# Side-chain substitutions in a minibinder against a PemK/MazF toxin

Covering a surface of mixed chemistry means burying nonpolar side chains without stranding the charged groups beside them. That was the problem posed by a site of strands and loops on a type II toxin-antitoxin system PemK/MazF family toxin from Alicyclobacillus.

Target sequence: MKPSDTYWNLMNVRRGQIYLMKVQFSDLSGEKIRPVVVIGTDRVDDDVTVVFVTSSPPRLRYDVQITEWSVAGLLKPSTVRASKFLTVHKGRFLKPLGTLTDSDLQAVMTAVRSYLL

Starting 68-residue minibinder: MTEKERYLLEGGRKIKEYFKKLGLAKNNEIEVFIDDEDDGVIFLFSDGNYKQLDLEEFEKVLKKAKAQ

The two are predicted to dock like this:
């Protein structure tokens, strides 16, 4: 059984969790992945809304530098791009990485609200 | 698939076999993906761990893998 064949379809997905996710528009392979942070869930359709994570330093207005990246399960200093979000079915998730600390999640949600409102 | 994407996947598969030779995983316990954000690769291990190599690290490890 491949690592990506784990039983993630039974996961209780919640805000602040970090997952590796398949990129929807890979041209032929589905061979690309990226980390994302969950900011919202819909249990009726099993959809999740996520924001993108990058190892690049903050550069956009609503970027949030993650201060506790190691505790959260990320391997590198990371930035959340609160202006880059997408709603997908949770089946796109390959692997949980961890969970943002409460303070980092609060910063992310503040940035999301500021971007949208 | 771009030329860079092919390079990363082909090299990643060689690195996967190198990791197996080093005893880091069993058969069918490593998957290789392109890192969508950075030029690099991500390896998923069945024990729940993962490893991320940027392009510089990828090329260093690939050189070692090819020397074996």
């Amino acid at each position: 059984m491949k690592p990506s064949d784990t039983y993630w379809n039974l996961m209780n997905v919640r805000r602040g969790q970090i997952y590796l996710m398949k990129v929807q528009f890979s041209d032929l392979s589905g061979e690309k992945i990226r980390p994302v942070v969950v900011i919202g869930t819909d249990r009726v359709d099993d959809d999740v809304t996520v924001v993108f994570v990058t190892s690049s330093p903050p550069r956009l207005r609503y970027d949030v530098q993650i201060t506790e990246w190691s505790v959260a399960g990320l391997l590198k200093p990371s930035t959340v791009r609160a202006s880059k979000f997408l709603t997908v079915h949770k089946g796109r998730f390959l692997k949980p990485l961890g969970t943002l600390t409460d303070s980092d999640l609060q910063a992310v949600m503040t940035a999301v609200r500021s971007y949208l409102l | 698939m771009t030329e860079k994407e092919r390079y990363l996947l082909e090299g990643g598969r060689k690195i996967k076999e190198y990791f197996k030779k080093l005893g880091l995983a069993k058969n069918n316990e490593i998957e290789v993906f392109i890192d969508d954000e950075d030029d690099g690769v991500i390896f998923l291990f069945s024990d729940g761990n993962y490893k991320q190599l940027d392009l510089e690290e990828f090329e260093k490890v690939l050189k070692k893998a090819k020397a074996q």

All structures and binding effects were computed, not measured. Each variant was made from and compared with the best design so far, termed the parent. Residues belong to the binder unless marked as the target's.

## 1. I34Q/E57W

I34Q/E57W was predicted to be very damaging. In the parent, I34 in strand 1 formed backbone hydrogen bonds with target E31 and I33 and lay against target K32, while E57 in helix 2 only grazed target K76. The variant could not be docked reliably, leaving the cause unresolved.

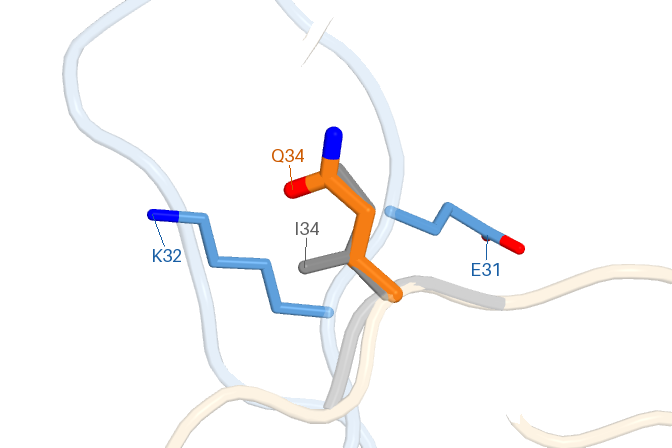
I34Q near target E31 and K32, with the old side chain gray, the new one orange and target residues blue. Only one of the repeated predictions is pictured each time, with dashes for its possible hydrogen bonds; only those that persist from model to model count as bonds in the text.

## 2. E31W

Predicted affinity fell with E31W. The strand 1 glutamate had contacted target K2, P3 and S4, hydrogen-bonding to the serine's side chain and backbone. Tryptophan, which lacks the carboxylate's acceptor oxygens, found no lasting contact.

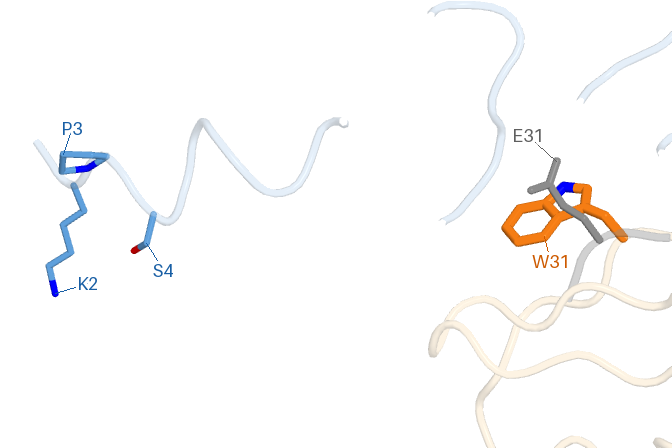
E31W with target K2, P3 and S4.

## 3. F45I/E57Q

F45I/E57Q was predicted to be tolerated, without displacing the parent. Both residues at position 45 in strand 2 merely brushed target P3, and Q57 lost a marginal contact with target K76. Neither position appeared to contribute much in this parent.

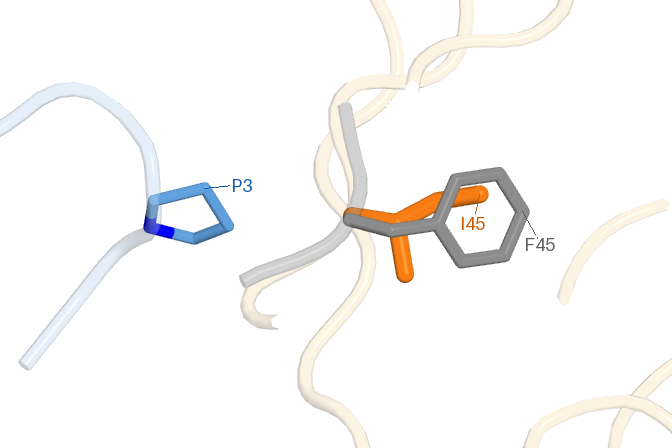
F45I beside target P3.

## 4. L44F/G48R

L44F/G48R was expected to be a much weaker binder. L44 in strand 2 had lightly touched target P3, L20 and K95, and the backbone of G48 in strand 3 had hydrogen-bonded to that lysine. No reliable complex emerged, so crowding or charge repulsion remained conjecture.

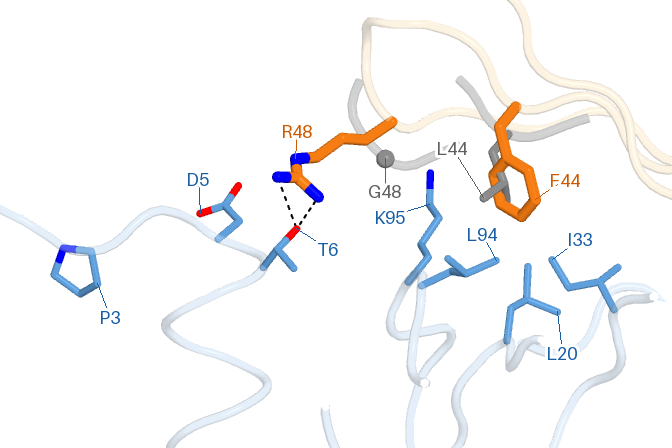
L44F/G48R among target residues including P3, L20, L94 and K95.

## 5. G40E/Y50R

Predicted affinity rose sharply with G40E/Y50R, which became the parent. Where glycine had offered no stable contact, E40 in strand 2 hydrogen-bonded to target S55 and leaned on target K76. R50 in strand 3 kept tyrosine's hydrogen bond to the target G73 backbone and its packing against target L75 and L97, but left target K95. Arginine can pair nonpolar packing with hydrogen-bond donation, although this variant could not apportion the gain.

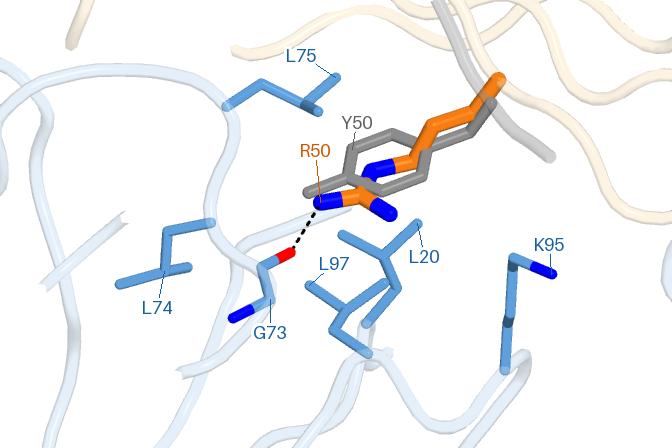
Y50R with target G73, L75, K95 and L97.

## 6. D38N/Q52N

The predicted effect of D38N/Q52N was strongly negative. The loop residue D38 had hydrogen-bonded to target T54, S55 and S56, and Q52 in strand 3 had rested on target K76. Removing a charged acceptor or shortening the glutamine might each have mattered, but the variant gave no trustworthy pose.

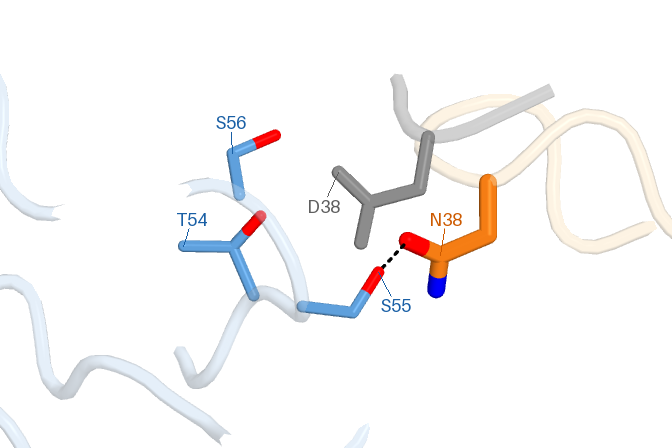
D38N with target T54, S55 and S56.

## 7. D35N

D35N was predicted to be helpful and was carried forward. The strand 1 aspartate had formed a salt bridge with target R34, whereas asparagine only skimmed target I33, R34 and P35. D38 also lost a hydrogen bond to target S55. These losses did not explain the improvement.

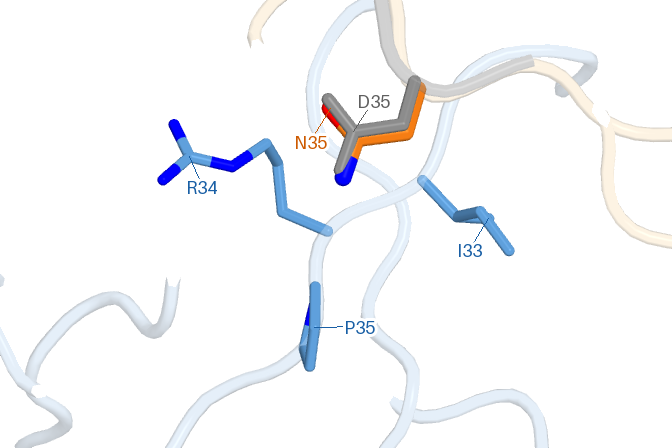
D35N beside target I33, R34 and P35.

## 8. L9E/F33S

L9E/F33S was predicted to be highly damaging. In helix 1, position 9 traded packing on target E31 for a salt bridge with target K32. In strand 1, F33 had covered target G30, E31, I33 and L94; serine retained only target I33 of these, adding hydrogen bonds to it and target R34. The binder shifted, and I34 lost its backbone bond to target E31. New polar contacts apparently could not replace nonpolar packing.

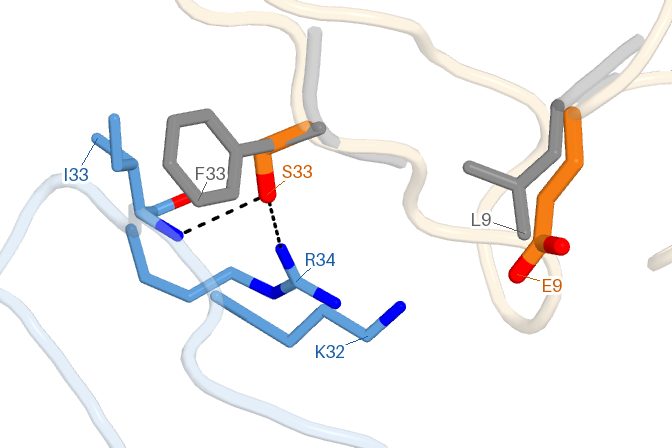
L9E/F33S with target K32, I33 and R34, the old binder overlaid on the new pose.

## 9. D38A

Predicted affinity declined with D38A. Aspartate had hydrogen-bonded to target T54 and the target S55 backbone, while alanine was left just within reach of them. This single substitution suggested that the polar patch wanted a side-chain acceptor.

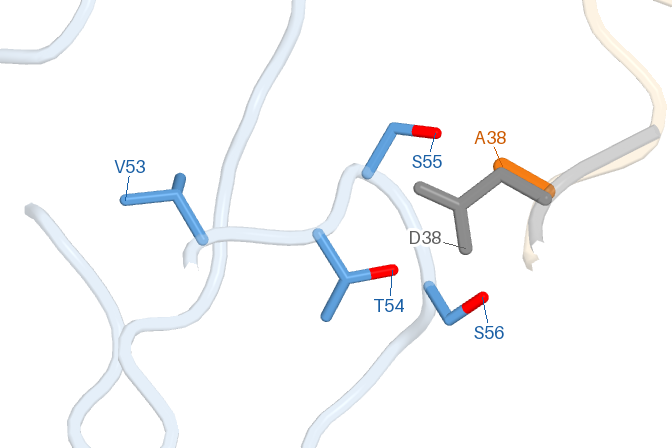
D38A with target V53, T54, S55 and S56.

## 10. D54E

D54E was expected to be a weaker binder. The loop aspartate's salt bridge with target K76 dwindled to a glancing contact. E40 picked up that lysine, but Q52 and E57 lost it. With charge unchanged, the extra methylene probably spoiled the local geometry.

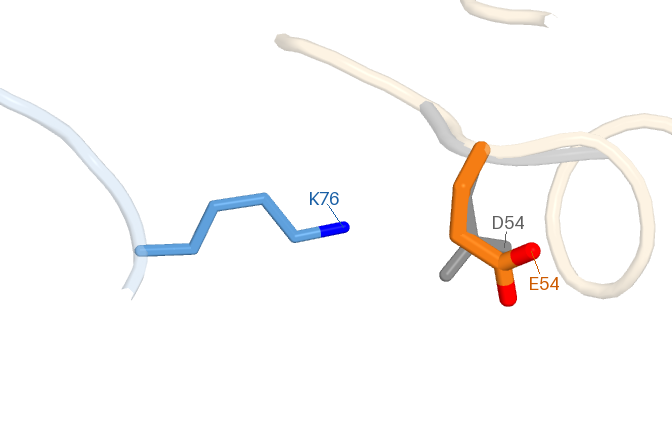
D54E beside target K76.

## 11. I34R/L44M

I34R/L44M was predicted to be harmful. R34 reached the target S29 backbone but lost the backbone bond to target E31 and placed positive charge near target K32, where isoleucine had packed. M44 made firmer contact with target K95 than leucine had. Repulsion and disturbed strand pairing were plausible, though unisolated, causes.

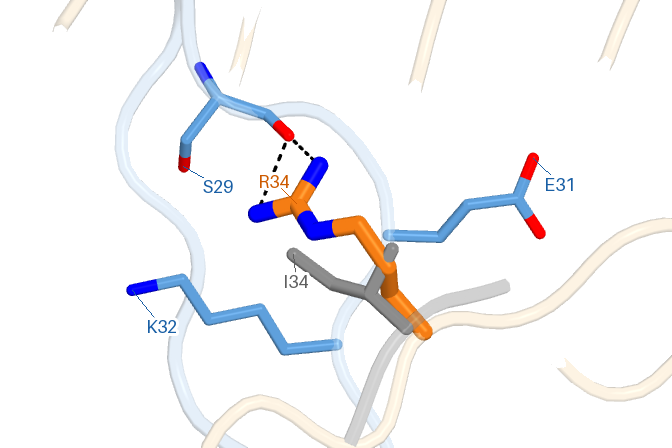
I34R with target S29, E31 and K32.

## 12. R50Y

Predicted affinity fell steeply with the reversion R50Y. Tyrosine packed against target L75, K95 and L97 but lacked arginine's bond to the target G73 backbone, and Q52 and E57 disengaged from target K76. This isolated arginine as important in this parent. Tyrosine had made the same bond in the starting design, so its loss was probably only part of the explanation.

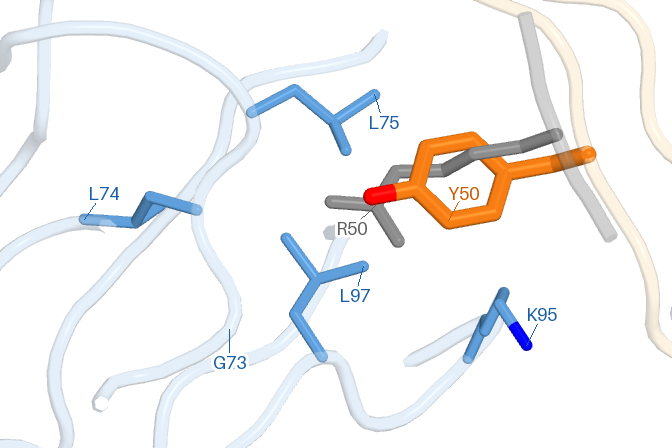
R50Y with target G73, L75, K95 and L97.

## 13. E29S/I42Y

E29S/I42Y was predicted to be advantageous and became the parent. The loop serine gave up glutamate's contact with target P3. In strand 2, Y42 spanned target L20 and I33, where isoleucine had reached only the latter in the parent, and L44 settled against target L20 and L94. Fuller coverage of this nonpolar patch was a likely reason, though neither substitution was tested alone.

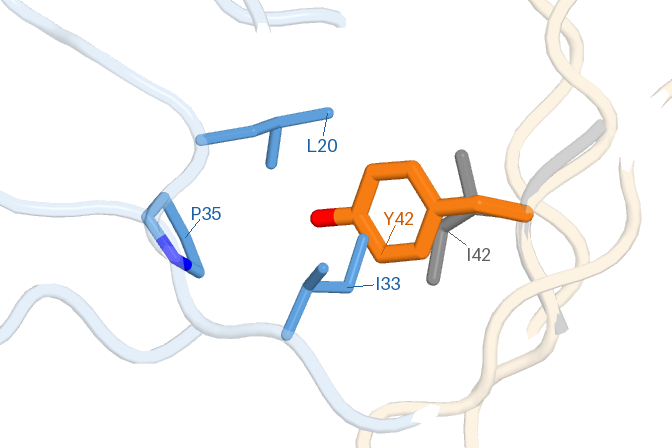
I42Y with target L20, I33 and P35.

## 14. R50V/D54E

The predicted effect of R50V/D54E was negative. The short, nonpolar valine contacted target K95 in place of target G73, L75 and L97, and E54 again failed to hold the salt bridge to target K76. Because D54E had been unfavorable alone, valine's share was uncertain.

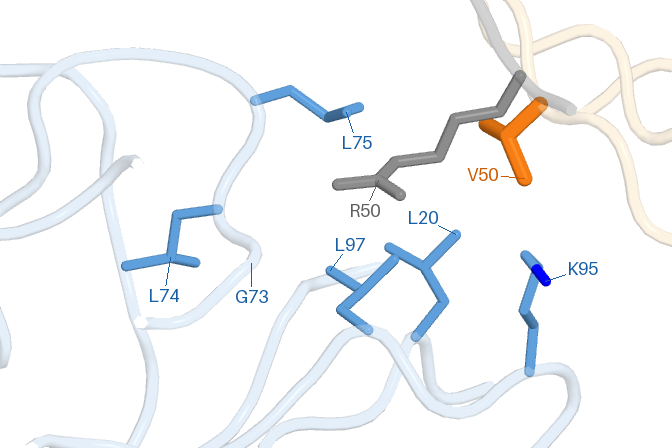
R50V with target G73, L75, K95 and L97.

## 15. I34L/L44Y

I34L/L44Y was expected to be a weaker binder. L34 preserved both backbone bonds but no longer rested on target K32. Y44 kept target L20 and K95 but lost target L94, and G48 lost its bond to target K95. Side-chain shape thus seemed to matter at one or both positions.

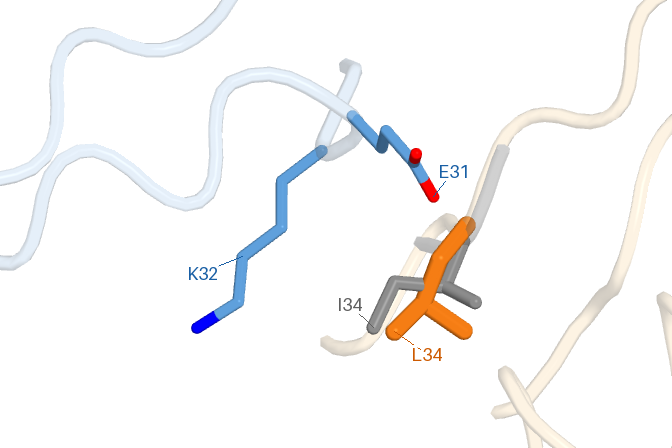
I34L with target E31 and K32.

## 16. F33I/R50Q

Predicted affinity dropped greatly with F33I/R50Q. Isoleucine contacted target K32 and I33 but missed target E31 and L94, which the ring had reached. Q50 exchanged arginine's contacts for a hydrogen bond to target K95. L9, R13 and I34 all lost interactions with target E31, so the cost could have arisen in either region.

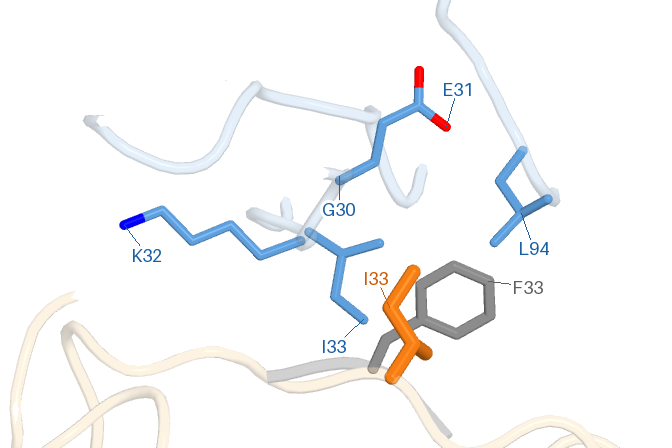
F33I with target E31, K32, I33 and L94.

## 17. I34Q/G48W

I34Q/G48W was predicted to be severely harmful. Q34 lost the backbone pairing and only grazed target K32 and I33. W48 retained the backbone bond to target K95 and added packing there and on target L94. The β-branched isoleucine may have steadied the strand, but tryptophan could also have contributed to the loss.

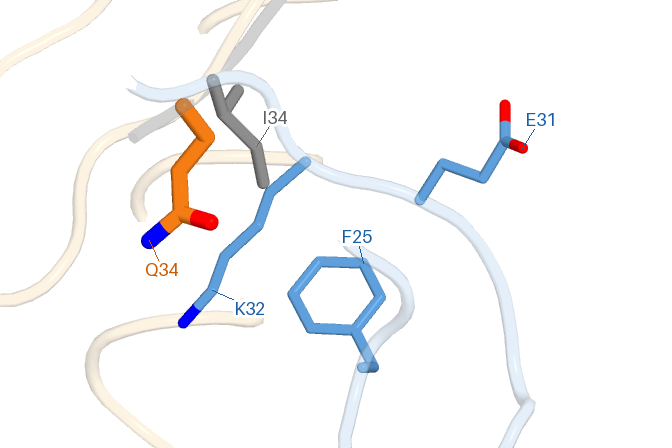
I34Q with target F25, E31 and K32.

## 18. M1Y/D36R

Predicted affinity fell with M1Y/D36R. The N-terminal methionine had scarcely reached target L28, whereas tyrosine hydrogen-bonded to target S29 and E31. In the loop, R36 replaced a salt bridge to target K32 with a like-charge approach, which probably outweighed those additions.

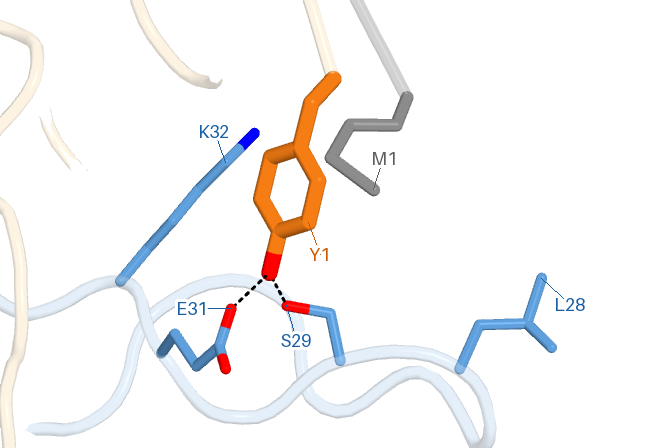
M1Y with target L28, S29, E31 and K32.

## The final design and what the predictions favor

Variant 13 was the best overall, carrying E29S/D35N/G40E/I42Y/Y50R. Its interface was modelled with confidence, and it was expected to be a much stronger binder than the starting design.

Final sequence: MTEKERYLLEGGRKIKEYFKKLGLAKNNSIEVFINDEDDEVYFLFSDGNRKQLDLEEFEKVLKKAKAQ

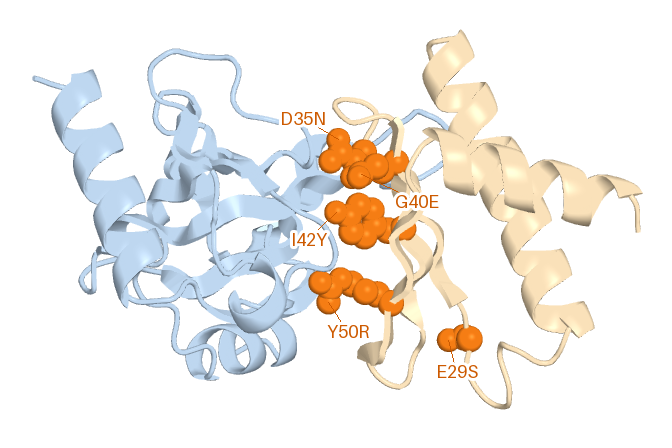
The whole final complex, with the target pale blue, the binder pale orange and side chains differing from the start as orange spheres.

The predictions favored a strand paired with target E31 and I33 through I34, with F33, Y42 and L44 covering target L20, I33 and L94. Much of this evidence came from double substitutions. Single substitutions supported arginine at 50, facing target G73, L75 and L97; aspartate at 38 for target T54 and S55; aspartate at 54 for target K76; and asparagine over aspartate at 35.

The favored rim matched the target's charges, with E5 and D36 at target K32, E57 at target K76 and R13 at target E31, while E40 accepted a hydrogen bond from target S55. The predictions argued against positive charge near target K32, smaller side chains at 33, tryptophan at 31, a longer acid at 54 and disturbance of the strand pairing.